# Mutating a nanobody against TraD

The target was the conjugal transfer protein TraD from Gammaproteobacteria.

Target sequence: MNNDWLSEKITYISALKNPSDAQKLLLELDQIQYRTPDQEKKLNALIKAEKAIDRANKQKIAVRKLLNAEKEAERKARTRRLIQLGALFEIANLDQRDPAELLGVLLK

Starting nanobody, numbered sequentially along the chain: QVQLQESGGGLVQPGGSLRLSCAASGFTFSDYAMSWVRQAPGEGREWVSTIAFLNLYIYYADSVEGRFTIARDNVKNTLYLLMDSLKSDDTAVYYCARGAERFRVERPAYWGQGTQVTVSS

Predicted structure:
Amino acid sequence: MNNDWLSEKITYISALKNPSDAQKLLLELDQIQYRTPDQEKKLNALIKAEKAIDRANKQKIAVRKLLNAEKEAERKARTRRLIQLGALFEIANLDQRDPAELLGVLLK
Amino acid sequence: QVQLQESGGGLVQPGGSLRLSCAASGFTFSDYAMSWVRQAPGEGREWVSTIAFLNLYIYYADSVEGRFTIARDNVKNTLYLLMDSLKSDDTAVYYCARGAERFRVERPAYWGQGTQVTVSS
Repeated sequence: MNNDWLSEKITYISALKNPSDAQKLLLELDQIQYRTPDQEKKLNALIKAEKAIDRANKQKIAVRKLLNAEKEAERKARTRRLIQLGALFEIANLDQRDPAELLGVLLK
Repeated sequence: QVQLQESGGGLVQPGGSLRLSCAASGFTFSDYAMSWVRQAPGEGREWVSTIAFLNLYIYYADSVEGRFTIARDNVKNTLYLLMDSLKSDDTAVYYCARGAERFRVERPAYWGQGTQVTVSS
């Protein structure tokens, strides 16, 4: 059922510079020809742990993408507000005034 | 460069014991499965034993099981073969061998120079 995922995961872990102790144990247990019942339980638990780590990493990536998209939307909204403010300045005929005069009006 | 240097061979009487060592360098020893292979005069190489990187995968040829013990010391980068109850049939050159890939128990791809073990009355 999970042969394609497990095979790909084994290949990935084997290429890591510093695989974790749990990952190394998974690799060796997978290669044992006649595992004891205890070894089978350990292997199954290690596989479940790797799947959980994969899911957590996918969620972290998704959250990071959402936060980046929110930051981009906020930048665009800020730009739009500045454009709108400039247009309001133009409608109210404030764009023709001396900059020093405008600063005095706004600080009051 | 992968370097494997065997030692500890010698002449021993039947029923005696020997401890072979293999010093490894040029690679991350703890990442590889290691094997002992022997070759008697005029014969092909015979697999003796394999130990993987976490000491859970340990297997012996039927001819030596119960008499030989493979072990490794990942701090000293050294592979051992403890040979007990030696027989004349155990006379051979013993080679330390490393697997081809990290974290894989596959056929050995690198060999040392070998150490002579002679069991003679």

All structures and shifts in binding described here came from computation, with nothing measured.

1. L54I+R102L had a large negative predicted effect, and the starting design remained the parent. In the parent, L54 in CDR2 lay against target K24, L25 and E28, while R102 in CDR3 hydrogen-bonded to the target backbone at S14, L16 and K17. The mutant could not be placed reliably. A leucine side chain cannot donate arginine's hydrogen bonds, and isoleucine branches closer to the backbone than leucine, so either mutation could have been responsible.

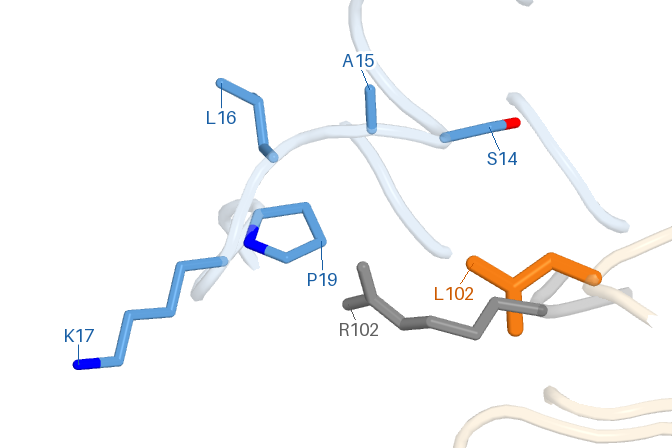
R102L overlaid on the parent's pose near target S14, L16 and K17, with the old side chain gray, the new one orange and target residues blue. Only one of the repeated predictions is pictured each time, with dashes for its possible hydrogen bonds; the text counts only contacts that most of the models share.

2. The predicted effect of A52S was positive, and this mutant became the parent. In CDR2, alanine had simply rested against target E28. Serine kept that contact and added a hydrogen bond, although binder Y57 lost its backbone bond to the same glutamate. A small hydroxyl suits a nearby carboxylate, which probably explains the gain.

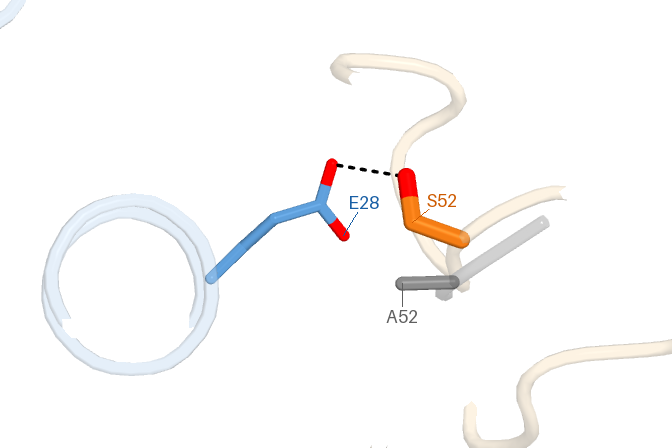
A52S beside target E28.

3. For L54W, the predicted effect was negative. Tryptophan retained leucine's contacts with target K24, L25 and E28 and also reached D21. However, binder S52 lost its packing against E28, and binder F53 its backbone hydrogen bond to it. The bulky ring seemed to gain reach by unsettling its neighbours.

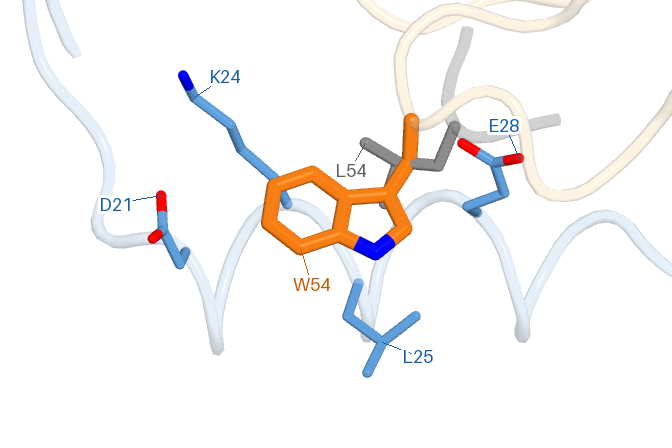
L54W with target D21, K24, L25 and E28.

4. L54N came out strongly negative in the prediction. No dependable binding arrangement emerged. Asparagine is close to leucine in size but polar, so it was probably a poor partner for target L25 and the hydrocarbon stems of K24 and E28.

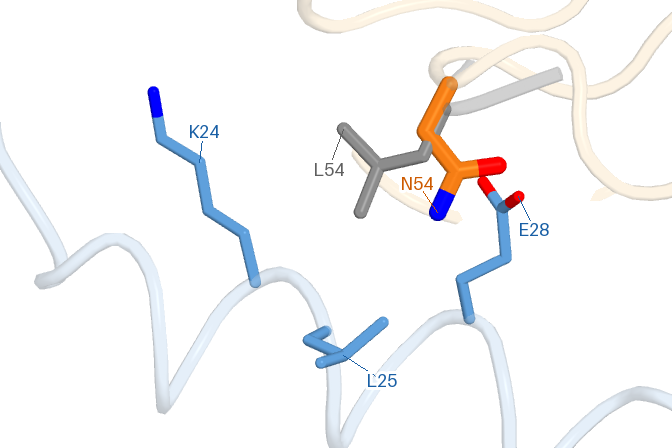
L54N superimposed on the parent's pose, near target K24, L25 and E28.

5. Y57E was predicted to be roughly neutral and was not kept. The CDR2 tyrosine had touched target E28 and I32, whereas glutamate touched only I32. Binder S52 also lost its packing on E28, and binder F103 its backbone bond to target Q31. These losses did not explain the unchanged result, but the aromatic ring appeared dispensable.

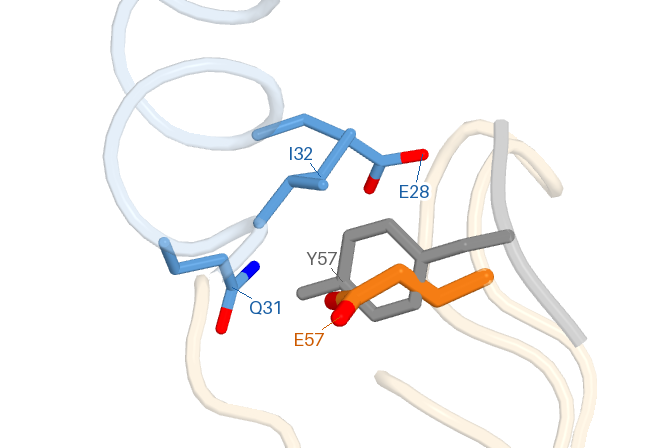
Y57E with target E28, Q31 and I32.

6. Together, L56G+Y57F had a negative predicted effect. Glycine preserved the backbone hydrogen bond to target E28 but gave up leucine's packing against E28 and L29. Phenylalanine kept tyrosine's contacts and added target L29. Removing the leucine side chain was a plausible cause, though neither CDR2 mutation was tested alone.

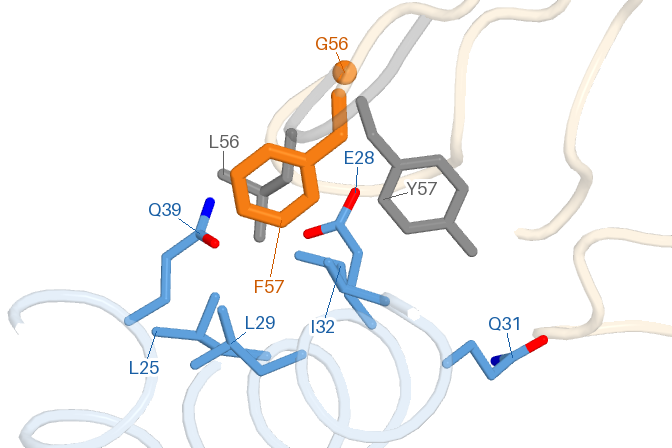
L56G+Y57F near target E28, L29 and I32.

7. With F53K, the predicted effect was sharply negative. The parent's CDR2 phenylalanine lay against target L27 and E28 and bonded to E28 through its backbone, while the mutant had no trustworthy placement. Lysine might seem a match for the glutamate, but a flexible, charged chain probably could not replace the ring against L27.

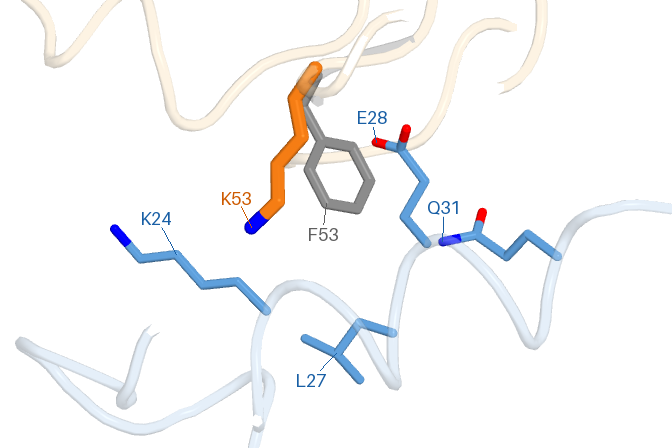
F53K laid onto the parent's pose, with target K24, L27, E28 and Q31.

8. R104P produced a large negative predicted effect. This CDR3 arginine had only grazed target Q31, so lost contacts hardly explained why the mutant's binding mode was uncertain. Proline restricts the backbone and removes its amide hydrogen, and it may have distorted the loop that presented binder R102, F103 and V105.

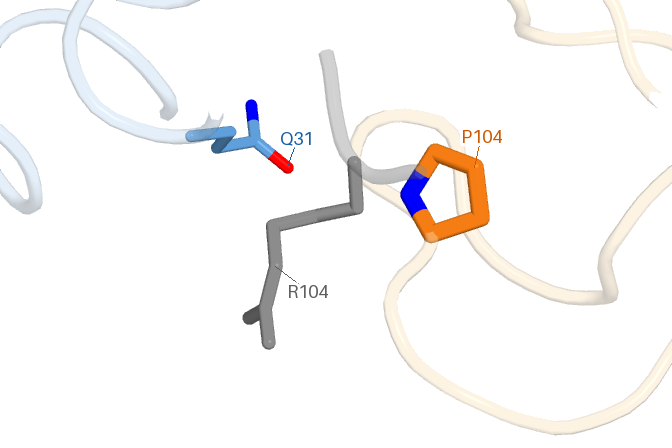
R104P overlaid on the parent's pose beside target Q31.

9. The prediction for F53V+L54Y was strongly negative. The original pair covered target K24, L25, L27 and E28 along a helix, and the mutant yielded no credible complex. Shrinking one side chain while enlarging the next may have spoiled that fit, but their separate contributions were unresolved.

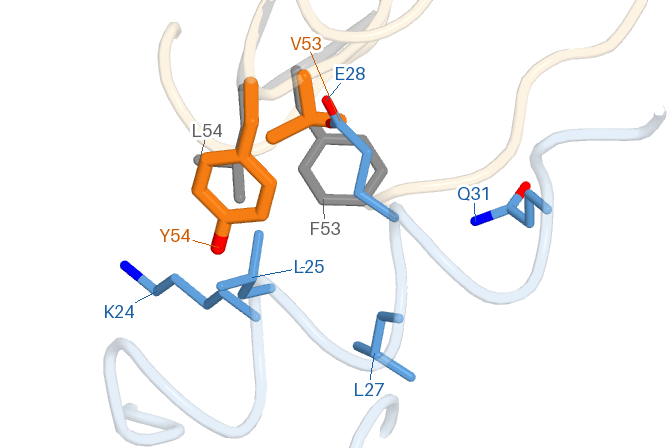
F53V+L54Y superimposed on the parent's pose, near target K24, L25, L27 and E28.

10. Y57I had a positive predicted effect and joined A52S in the parent. Isoleucine held tyrosine's contacts with target E28 and I32 and added Q31, although binder S52 stopped packing on E28 and binder L56 on target L29. Since glutamate had made little difference here, the benefit plausibly came from a compact hydrophobic group fitting beside I32, beyond mere removal of the ring.

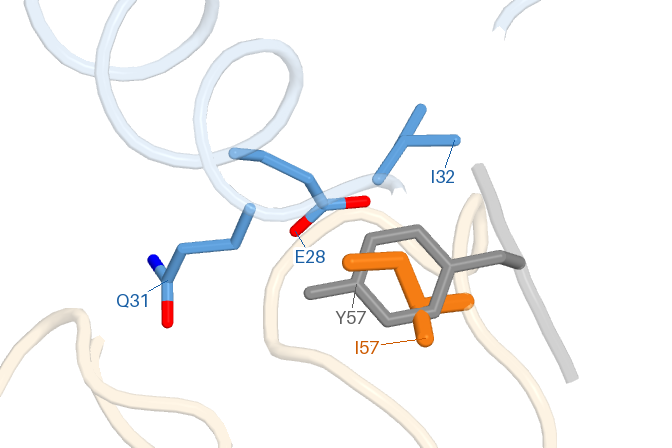
Y57I with target E28, Q31 and I32.

11. For R102F, the predicted effect was large and negative. Arginine's hydrogen bonds to the target backbone at L16 and K17 gave way to ring contacts with S14, P19 and L27. Binder F53 traded target L27 for K24 and lost its backbone bond to E28. Binder I57 also lost contact with E28, while binder F103 gained packing on target Q31. The new packing apparently could not replace a hydrogen-bond donor facing backbone carbonyls.

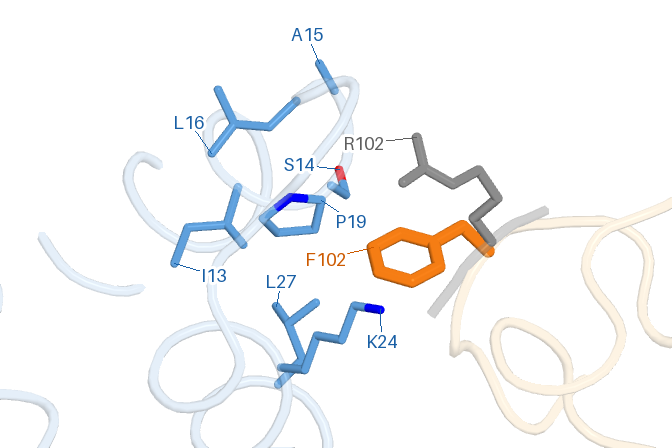
R102F among target S14, L16, P19 and L27.

12. L54N+V105T was strongly negative in the prediction. The mutant could not be positioned with confidence. In the parent's CDR3, V105 had leaned on target Q31 and bonded to it through the backbone. L54N alone had already been very damaging, so losing leucine's packing probably sufficed, leaving threonine's effect unknown.

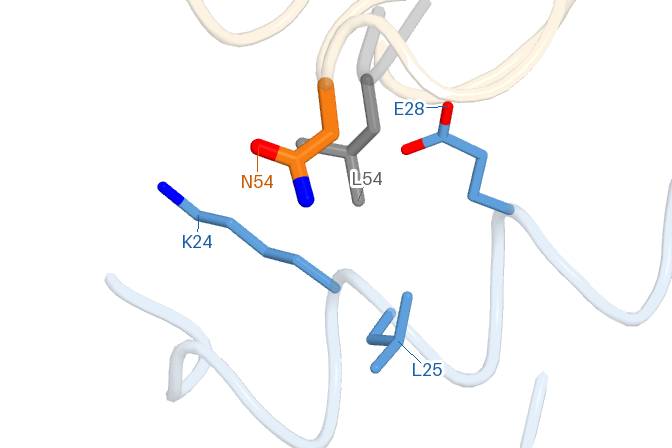
L54N beside target K24, L25 and E28.

13. A large negative predicted effect followed F103Q. The CDR3 phenylalanine had nestled among target S14, P19, K24 and L27, with its backbone bonded to Q31. No reliable complex was obtained with glutamine, whose polar amide was presumably a poor substitute for a broad ring against proline and leucine.

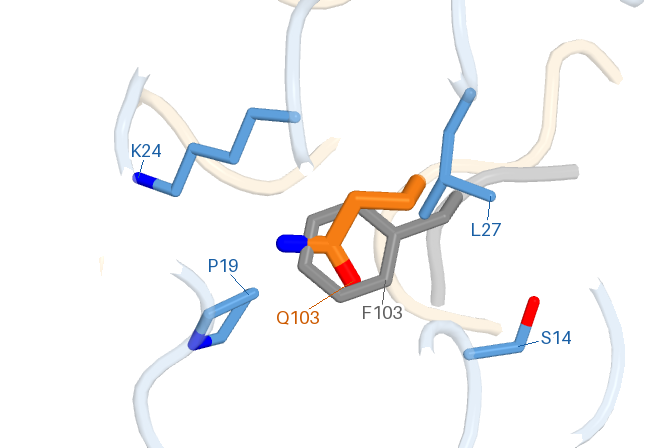
F103Q with target S14, P19, K24 and L27.

14. The predicted effect of R102K+F103V was strongly negative. How this mutant would sit on the target remained unclear. Lysine kept the charge but lacked arginine's forked group of donors for the target backbone, and valine offered much less surface than phenylalanine. Either loss, or both, could have mattered.

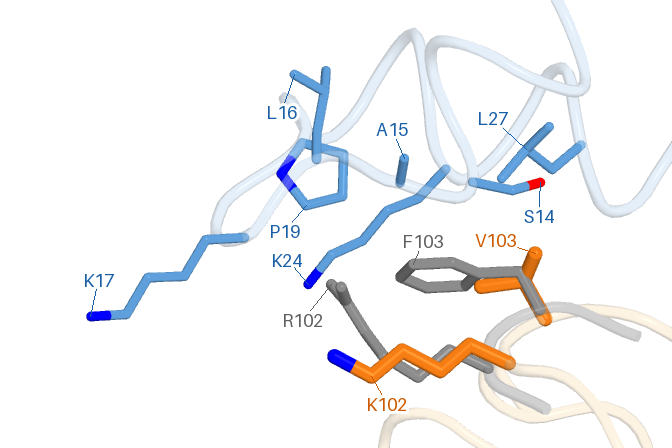
R102K+F103V near target S14, L16, K17, P19, K24 and L27.

15. N55G+V105R gave a positive predicted effect, and both mutations were carried forward. In CDR2, glycine kept asparagine's backbone bond to target E28. Arginine only brushed target Q31, giving up valine's packing and backbone bond. Elsewhere, binder S30 gained a hydrogen bond to target K24, and binder F53 and L56 gained packing on target K24 and I32 respectively, while binder I57 lost contact with E28. Glycine's flexibility may have let CDR2 settle better, but neither mutation could be credited alone.

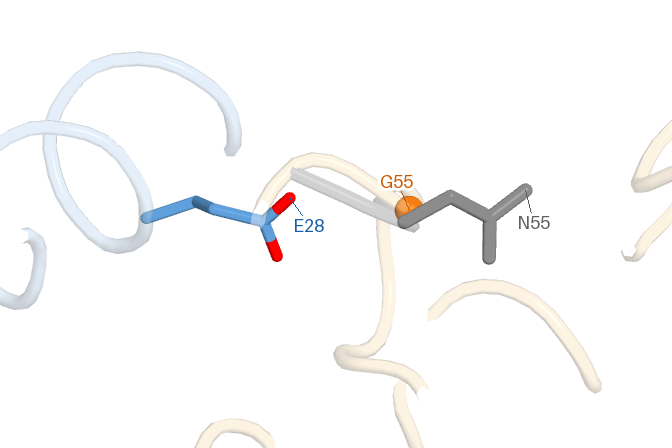
N55G beside target E28.

16. L54K had a strongly negative predicted effect. Lysine kept the contacts with target L25 and E28, including the backbone bond, but lost leucine's packing on target K24. Repulsion between the lysines may have contributed. Taken with tryptophan and asparagine, the result suggested that this position needed a medium-sized nonpolar side chain.

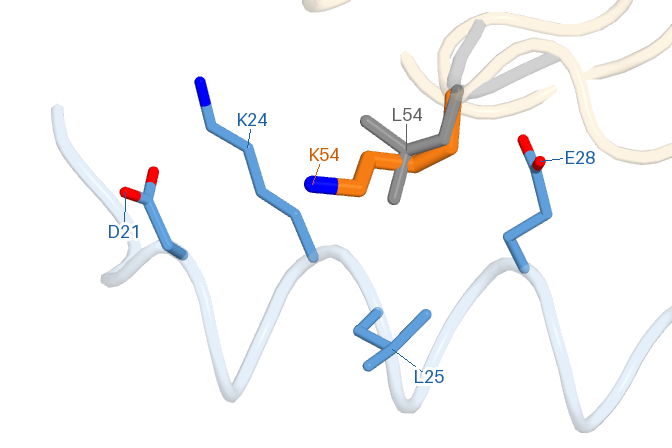
L54K with target D21, K24, L25 and E28.

The best design was mutant 15, carrying A52S+N55G+Y57I+V105R. Its predicted binding was far better than that of the starting nanobody, and its interface was modelled with moderate confidence.

Final sequence: QVQLQESGGGLVQPGGSLRLSCAASGFTFSDYAMSWVRQAPGEGREWVSTISFLGLIIYYADSVEGRFTIARDNVKNTLYLLMDSLKSDDTAVYYCARGAERFRRERPAYWGQGTQVTVSS

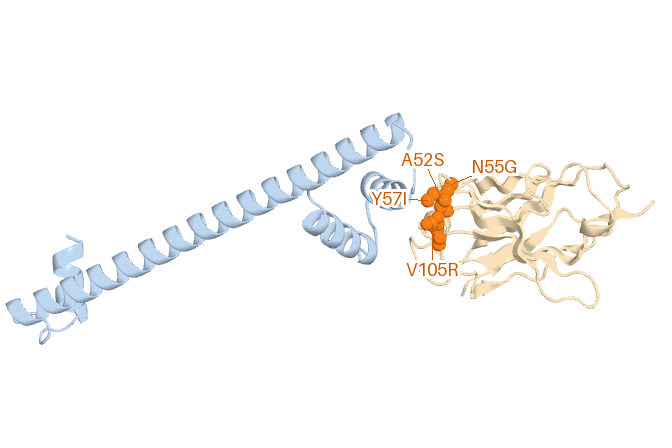
The whole final complex, with the target pale blue, the binder pale orange and side chains that differ from the start as orange spheres.

Against TraD, the predictions favored a binder whose CDR2 gathered around target E28, offering a small hydroxyl at position 52 and backbone hydrogen bonds from positions 53 to 56. They favored hydrophobic side chains around that polar centre: an aromatic ring at 53, leucine at 54 and probably 56, and a compact isoleucine at 57. In CDR3, they preferred R102 for bonding to the target backbone and F103 for the patch around target P19 and L27. Binder G55 and R105 were supported only as a pair. In CDR1, S30 formed a hydrogen bond and D31 a salt bridge with target K24, though neither was varied.

The changes to avoid, by these predictions, were polar, charged or oversized residues at binder position 54, loss of the ring at 53 or 103, a hydrophobic replacement for R102, and proline at 104.